# Minibinder variants against a Eubacteriales acetyltransferase

The target is an acetyltransferase (ribosomal protein N-acetylase) from Eubacteriales.

Target sequence: MKHLGTKRVETERLILRRFTIDDADAMFRNWANDPEVTKYLTWPAHPSVEVSRMVLESWVSQYDDNAVYQWAIVPRDIGEPVGSIGAVHGRDEIAMVHIGYCIGKKWWQQGITSEALAALIRFFFEEAGMNRVESRHDPHNPNSGRVMKKCGMKYEGTMRQADINNQGICDFSEYGILAEDYFGGKQAEK

Starting binder sequence: MDQKRLAVFLEYLIAALESMSGFDPDSRDDLRRIVEIHLDEVPVFGPEQLDEVVEMFQEEANQ

Here is the predicted structure of the unmutated complex.
């Protein structure tokens, strides 16, 4: 396992790239100001674009650390960020990253999040040499779990009252995929 | 301390208090926890200013 940082990743429809401070207007307008997007997250909807800019200044300052994984999701036909995806944390001793993501409501149910997540699962296994990629969601937000399952992640259980989000103390449903699942699945691919 | 950046940070803290469950706006300890959580993510000032920011946050929260 070797940390590679937030390297550009491209898919059929998407560019996953580092944020810049100039992304603040798109971030605010497209997802960060929407309480429907932040409902099950741990941070509030941004009350102004100045908050979005302040957050991006912090994120941009961190990109020289190769353990930082924070991508803007940029659909090619839109040309600006519509969401974010990255590693919320990790555990190097077990070669694990924990992925979080969010996307503007306008772009829900279009397979964009699944496409981004699939690309990062490939990146973490094939390029960074991770052994485990995981994510979790509040069970009251089942769409997040459907994205994880679509990308080949396995349901591992629901922990009762073991997390906290904007709704308060909550359950979380855990999904994970191991390197052996990923590479074994590639050999079974038609 | 940059007063414009502090004003933006206070705006963010009020939004956090209003959107998050499980925090008591009358509890100085809970307000301090909110400040510490968001300062760790977005370090706009040093720890020596924490008490002043918590006081300002408490005043804004009671408006």
């Amino acid at each position: 396992m070797k940390h590679l940082g937030t390297k550009r990743v491209e898919t059929e429809r998407l560019i996953l790239r580092r944020f810049t401070i100039d992304d603040a207007d798109a971030m605010f307008r497209n997802w960060a100001n929407d309480p429907e997007v932040t409902k099950y997250l741990t941070w509030p909807a941004h009350p102004s674009v100045e908050v979005s800019r302040m957050v991006l200044e912090s994120w941009v300052s961190q990109y020289d650390d190769n353990a930082v994984y924070q991508w803007a999701i940029v659909p090619r036909d839109i040309g600006e960020p519509v969401g974010s995806i990255g590693a919320v944390h990790g555990r190097d001793e077990i070669a694990m990253v924990h992925i979080g993501y969010c996307i503007g409501k306008k772009w829900w149910q279009q397979g964009i999040t699944s496409e981004a997540l699939a690309a990062l699962i490939r990146f973490f296994f094939e390029e960074a040499g991770m052994n485990r990629v995981e994510s979790r969601h509040d069970p009251h937000n089942p769409n997040s779990g459907r994205v994880m399952k679509k990308c080949g992640m396995k349901y591992e259980g629901t922990m009762r009252q073991a997390d906290i989000n904007n709704q308060g103390i909550c359950d979380f449903s855990e999904y994970g995929i191991l390197a052996e699942d990923y590479f074994g699945g590639k050999q079974a691919e038609k | 301390m940059d007063q414009k950046r502090l004003a933006v940070f206070l705006e963010y803290l009020i939004a956090a208090l209003e959107s998050m469950s499980g925090f008591d706006p009358d509890s100085r300890d809970d307000l301090r926890r909110i400040v510490e959580i968001h300062l760790d993510e977005v370090p706009v000032f040093g720890p020596e200013q924490l008490d002043e920011v918590v006081e300002m946050f408490q005043e804004e929260a009671n408006q």

Every structure and binding outcome here is a prediction from a modeled interface, and none is measured.

1. Mutating binder Tyr12 to Glu and Ala15 to Gly, both in helix 1, greatly impairs predicted binding. In the starting design, Tyr12 lies against target Pro44, His46, Val51 and Met54, and Ala15 touches target Pro44 and Pro47. The variant cannot be placed on the target with confidence. A charge facing this largely nonpolar surface could be costly, as could a glycine within the helix, but the pair does not separate these effects. The starting sequence remains the working design.

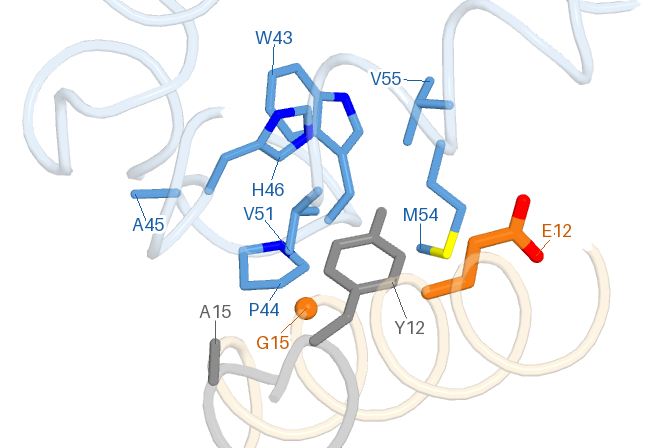
Tyr12 to Glu and Ala15 to Gly are laid onto the earlier design's pose, with old side chains in gray, new ones in orange and target residues, including Pro44, His46, Val51 and Met54, in blue. In every panel, a dashed line is a polar contact in that particular model; the discussion ignores those that don't recur across predictions.

2. Ser19 to Gln, in helix 1, leaves the binder's modeled hold on the target much tighter. Ser19 touches only target Pro44, whereas Gln19 keeps that contact, reaches target Ala45 and hydrogen bonds to its backbone. The longer side chain probably spans a gap that serine cannot. Elsewhere, binder Tyr12 gains target Val55 and binder Met20 gains target Pro44, while binder Ser21 trades its backbone-to-backbone bond with target Asn166 for a bond to the Gly168 backbone. Gln19 enters the working design.

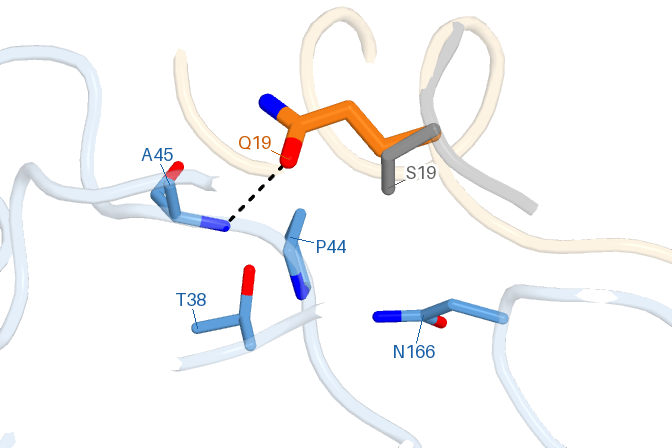
Ser19 to Gln is shown with target Thr38, Pro44, Ala45 and Asn166.

3. In silico, the affinity of the Ala15 to Gly variant falls far below that of the working design. The alanine methyl group rests against target Pro44 and Pro47, and without it no reliable bound arrangement emerges. Glycine likely both leaves a hollow beside the prolines and makes helix 1 less stable. This mutation is therefore damaging without Glu12, whose own effect remains unknown. Ala15 stays.

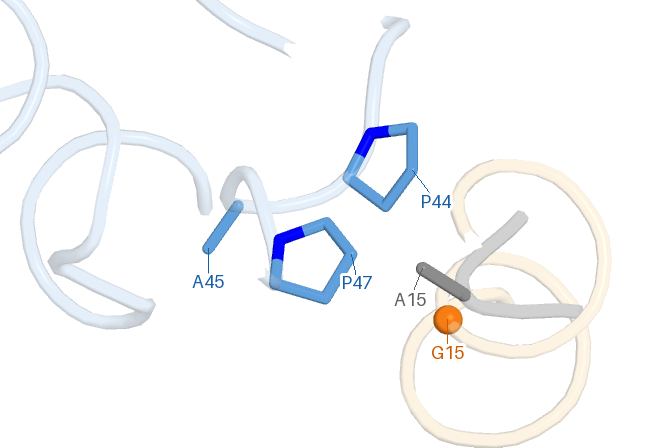
Ala15 to Gly is shown with target Pro44, Ala45 and Pro47.

4. With Ser21 to Leu, in the loop after helix 1, binding drops sharply, per the model. Ser21 hydrogen bonds to the backbone of target Asn166 and Gly168. The variant's placement is too uncertain to show what leucine does instead, but a branched, nonpolar side chain plausibly suits this polar target loop poorly. The working design keeps Ser21.

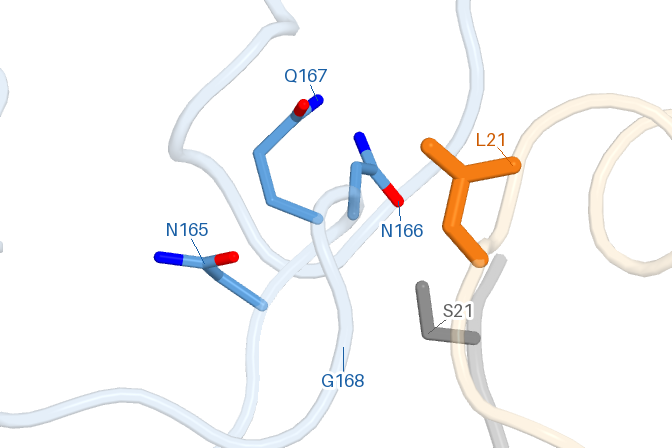
Ser21 to Leu appears beside target Asn165, Asn166, Gln167 and Gly168.

5. For this binder, Ala16 to Phe is predicted to hinder binding severely. Either side chain touches target Pro44 from helix 1, but the neighbors shift. Binder Tyr12 loses target His46 and Val55, binder Met20 moves from target Pro44 to Asn165 and Asn166, and binder Glu11 picks up target Val51. The ring seems too bulky for the space, disturbing the seating of the helix without finding a new partner. Ala16 is retained.

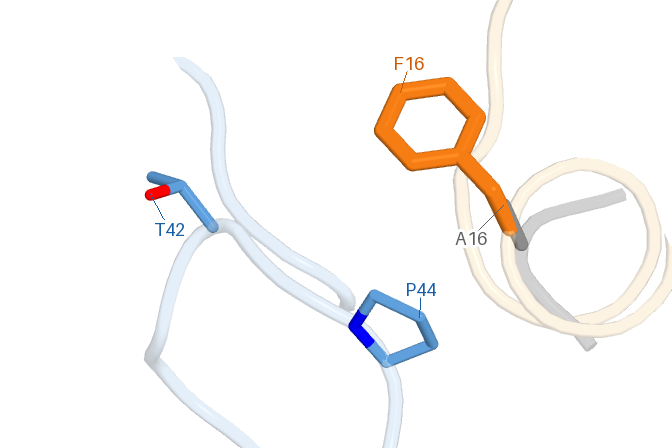
Ala16 to Phe is shown with target Thr42 and Pro44.

6. Tyr12 to Met impairs predicted binding to the target. Methionine still meets Val51 and Met54 on the target helix, but gives up Val55 and the target loop residues Pro44 and His46. The broad tyrosine ring appears to bridge helix and loop in a way that a slender chain cannot. Other contacts shift, with binder His38 reaching target Pro44 as binder Met20 leaves it, without making up the loss. Tyr12 stays.

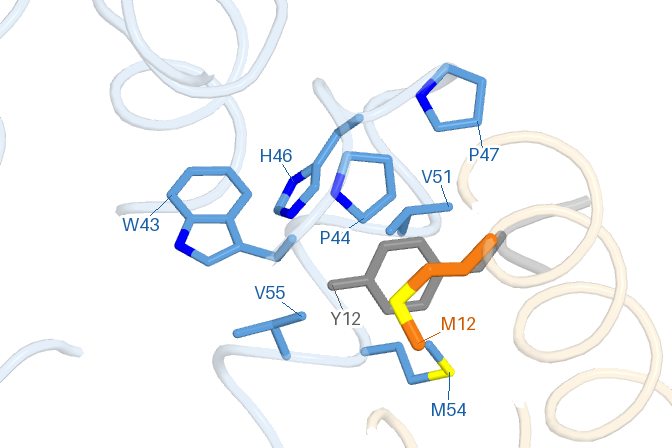
Tyr12 to Met appears among target residues including Pro44, His46, Val51, Met54 and Val55.

7. Phe9 to His, in helix 1, leaves the computed hold on the target far looser than the working design's. Phe9 leans on target Met54, and the histidine variant has no dependable position on the target. Methionine generally pairs well with a nonpolar aromatic face, so the smaller, more polar imidazole is probably a poor substitute. The mutation is dropped.

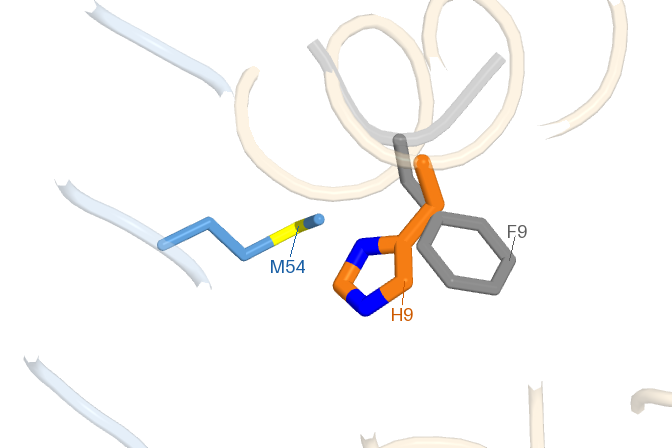
Phe9 to His is shown with target Met54.

8. In silico, the variant combining Ala15 to Lys with Met20 to Gln declines steeply in affinity. Lys15 still touches target Pro44 and Pro47. In the binder loop, Gln20 exchanges methionine's contact with target Pro44 for hydrogen bonds to target Asn166 and the Thr42 backbone. Along helix 1, however, binder Phe9, Glu11 and Tyr12 lose target Met54, Ser48 and Val55, respectively. Lysine may be levering the helix out of place, although neither mutation can be blamed alone. Neither is kept.

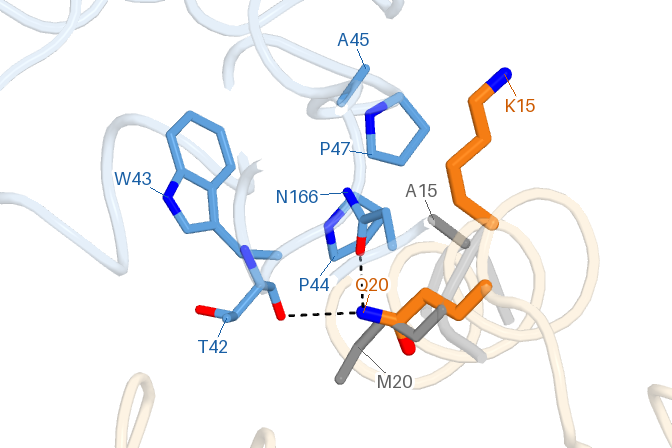
Ala15 to Lys and Met20 to Gln appear with target residues including Thr42, Pro44, Pro47 and Asn166.

9. With Arg5 to Leu, early in helix 1, binding rises, per the model. Arg5 forms a salt bridge with target Glu57, whereas Leu5 settles against target Met54. Covering this nonpolar side chain may be worth more than an ion pair that competes with water. Binder Glu11 also gains target Val51, and binder Ser21 recovers its backbone pairing with target Asn166, though the contacts with target Val55 and Gly168 gained in variant 2 lapse. Leu5 joins Gln19 in the working design.

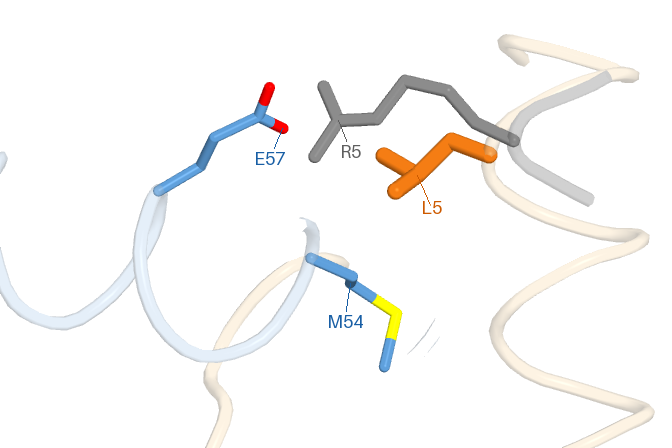
Arg5 to Leu is shown with target Met54 and Glu57.

10. For this binder, Ser21 to Lys together with His38 to Gln is expected to help binding. Lys21 preserves the backbone pairing with target Asn166 and the contact with target Gln167, and now hydrogen bonds to Gln167. On helix 2, Gln38 lies against target Trp43 as histidine does and adds a hydrogen bond to the target Thr42 backbone. Binder Glu41 also comes to touch Trp43. Both new side chains are flexible hydrogen bond donors, and either or both could supply the gain. Both are carried forward.

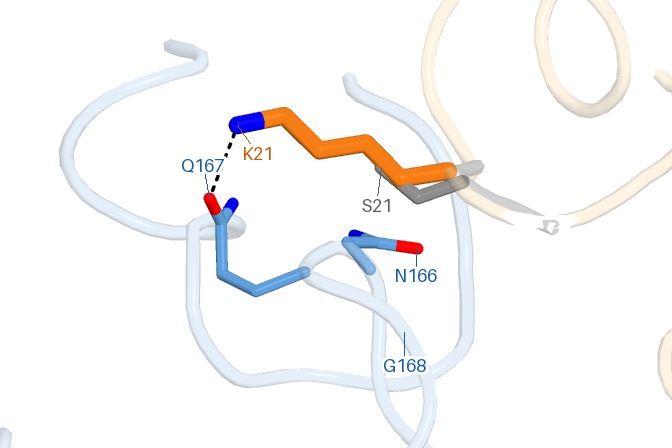
Ser21 to Lys is shown with target Asn166, Gln167 and Gly168.

11. Gln58 to Lys does not appreciably move predicted binding. This position lies on binder helix 3, and neither side chain makes lasting contact with the target, which probably explains why the added charge matters so little. The working design keeps Gln58.

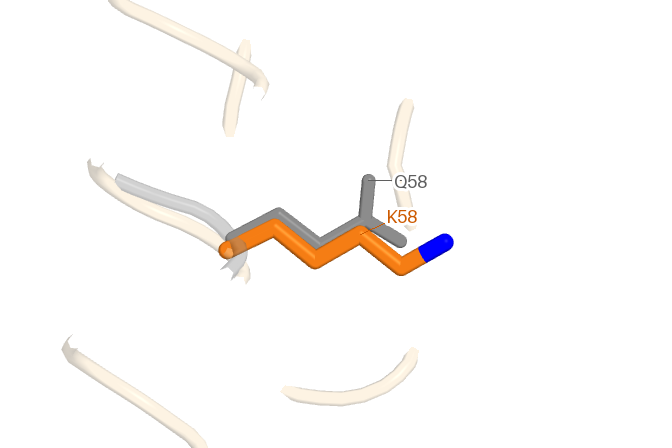
Gln58 to Lys is shown with no target residue close enough to be drawn.

12. Ala15 to Leu with Ala16 to Lys leaves the binder's modeled hold much looser. Both alanines sit against target Pro44, with Ala15 also meeting Pro47, and the variant yields no trustworthy complex. Crowding where helix 1 meets the prolines is a reasonable inference that agrees with variants 5 and 8, but the share of each mutation is unknown. Both alanines stay.

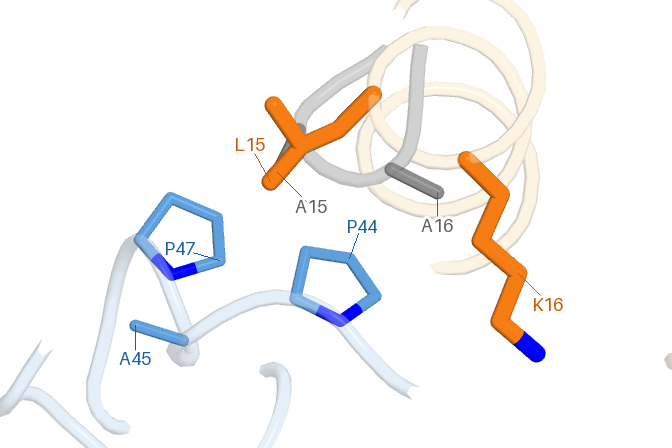
Ala15 to Leu and Ala16 to Lys appear with target Pro44, Ala45 and Pro47.

13. In silico, the Lys21 to Tyr variant has far lower affinity than the working design. Lys21 hydrogen bonds with target Asn166 through its backbone and also bonds to Gln167, while the tyrosine variant cannot be positioned reliably. Taken with the leucine result, this suggests that the site accepts small or flexible polar side chains and resists branched or aromatic bulk, even with a hydroxyl attached. Lys21 is retained.

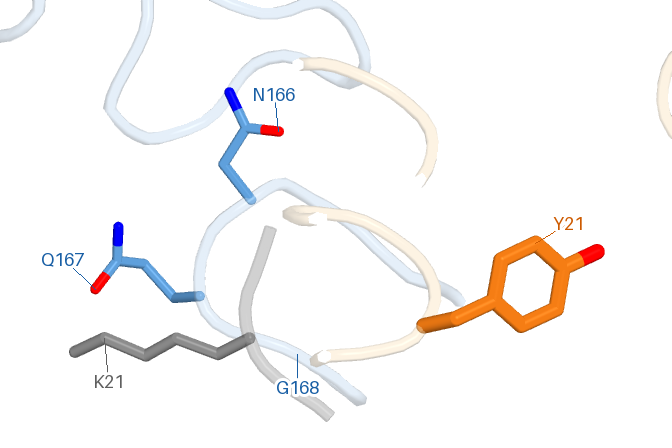
Lys21 to Tyr is laid onto the earlier design's pose beside target Asn166, Gln167 and Gly168.

14. With Ile37 to Gln and Gln38 to Thr, both on helix 2, binding drops heavily, per the model. Ile37 only grazes target Thr42, and Gln37 takes over the hydrogen bond that Gln38 makes to that residue's backbone. The shorter Thr38 keeps no steady contact, losing target Trp43 as well. Binder Phe9 and Tyr12 both lose target Met54, although binder Val42 gains it. Moving the hydrogen bond along the helix may shift the whole binder, but the mutations are not separated here. Neither is adopted.

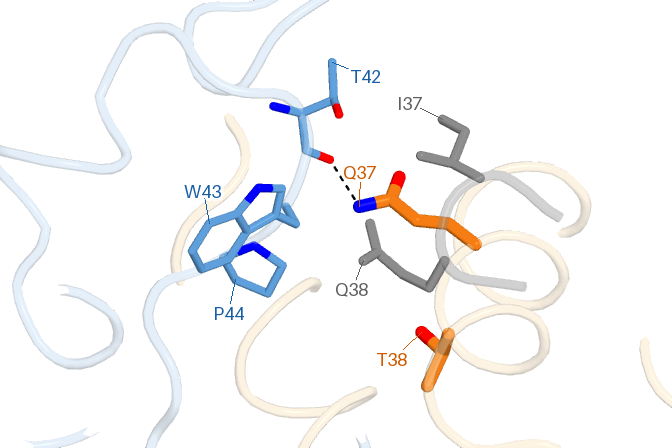
Ile37 to Gln and Gln38 to Thr appear with target Thr42, Trp43 and Pro44.

15. For this binder, Met20 to Tyr hinders predicted binding. In the working design, Met20 rests on target Asn166. Tyrosine keeps that contact, touches target Thr42 and hydrogen bonds to its backbone, but binder Glu41 loses target Trp43. The ring may intrude where helix 2 meets the same target loop, costing more than its new bond returns. Met20 stays.

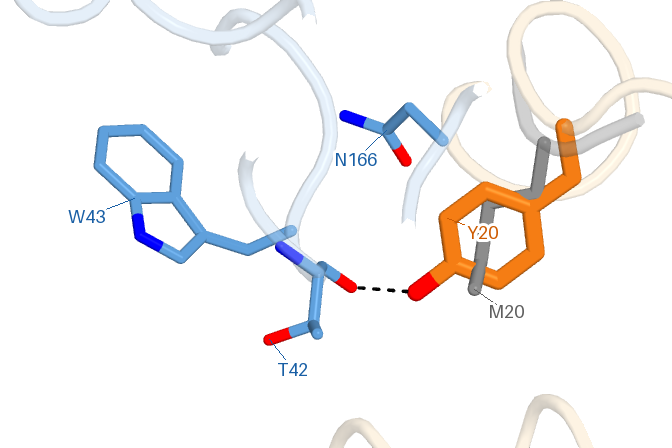
Met20 to Tyr is shown with target Thr42, Trp43 and Asn166.

16. Met20 to Trp is worth comparing, because it too impairs computed binding. Tryptophan extends beyond methionine's partner, target Asn166, to Thr42 and Ile164, and again binder Glu41 parts from target Trp43. The same loss with both aromatics supports the idea that bulk here interferes with helix 2. The working design is unchanged.

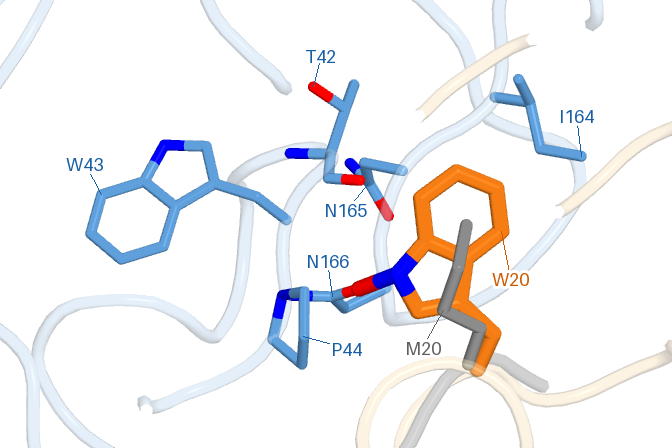
Met20 to Trp appears with target residues including Thr42, Trp43, Ile164 and Asn166.

17. Ile37 to Thr leaves the predicted hold on the target about as it is. Both side chains merely brush target Thr42, so the position seems to contribute little. Binder Phe23 loses target Ile164 and binder Glu41 loses target Trp43 at no clear cost, so the Glu41 contact alone does not explain the results at position 20. Ile37 is kept.

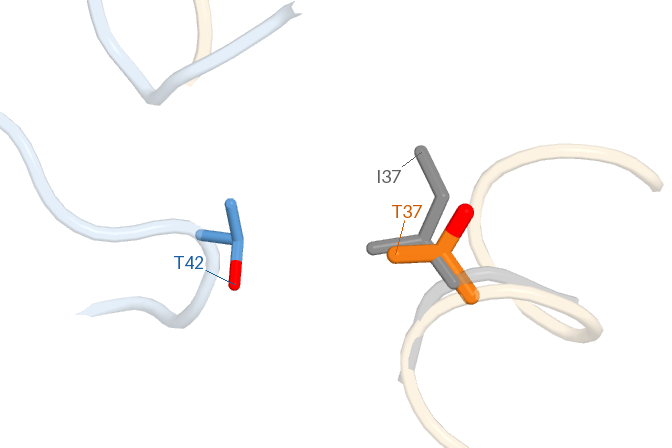
Ile37 to Thr is shown with target Thr42.

The best design overall is variant 10, which carries Arg5 to Leu, Ser19 to Gln, Ser21 to Lys and His38 to Gln. It is predicted to bind far better than the start, and its interface is modeled with confidence.

Final binder sequence: MDQKLLAVFLEYLIAALEQMKGFDPDSRDDLRRIVEIQLDEVPVFGPEQLDEVVEMFQEEANQ

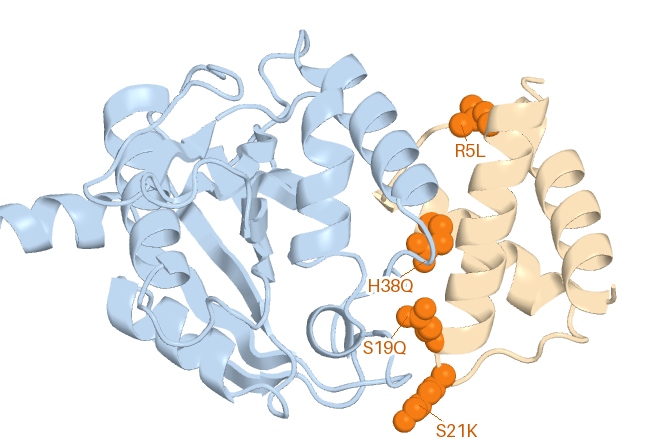
The whole final complex is shown with the target in pale blue, the binder in pale orange and the side chains that differ from the start as orange spheres.

The predictions favor a binder whose first helix lays a largely nonpolar face over target Val51 and Met54. Binder Leu5, Val8, Phe9 and Tyr12 provide it, although Val8 is untested. Leucine is preferred to arginine at position 5, phenylalanine to histidine at 9, and tyrosine to methionine at 12, where the ring also reaches target Pro44 and His46. Alanine is favored at binder positions 15 and 16, facing the target's proline-containing loop.

Around that core, the predictions favor flexible polar side chains long enough to reach the target's loops. Binder Gln19, bonded to the target Ala45 backbone, has the clearest support. Binder Lys21 at target Asn166 and Gln167, and binder Gln38 at target Thr42 and Trp43, are supported as a pair.

On the binder, the changes to avoid are glycine at 15, added bulk at 16 and probably 15, large aromatics at 20, and leucine or tyrosine at 21. Extra local contacts are a poor guide by themselves, since several variants gain a hydrogen bond and still lose predicted affinity.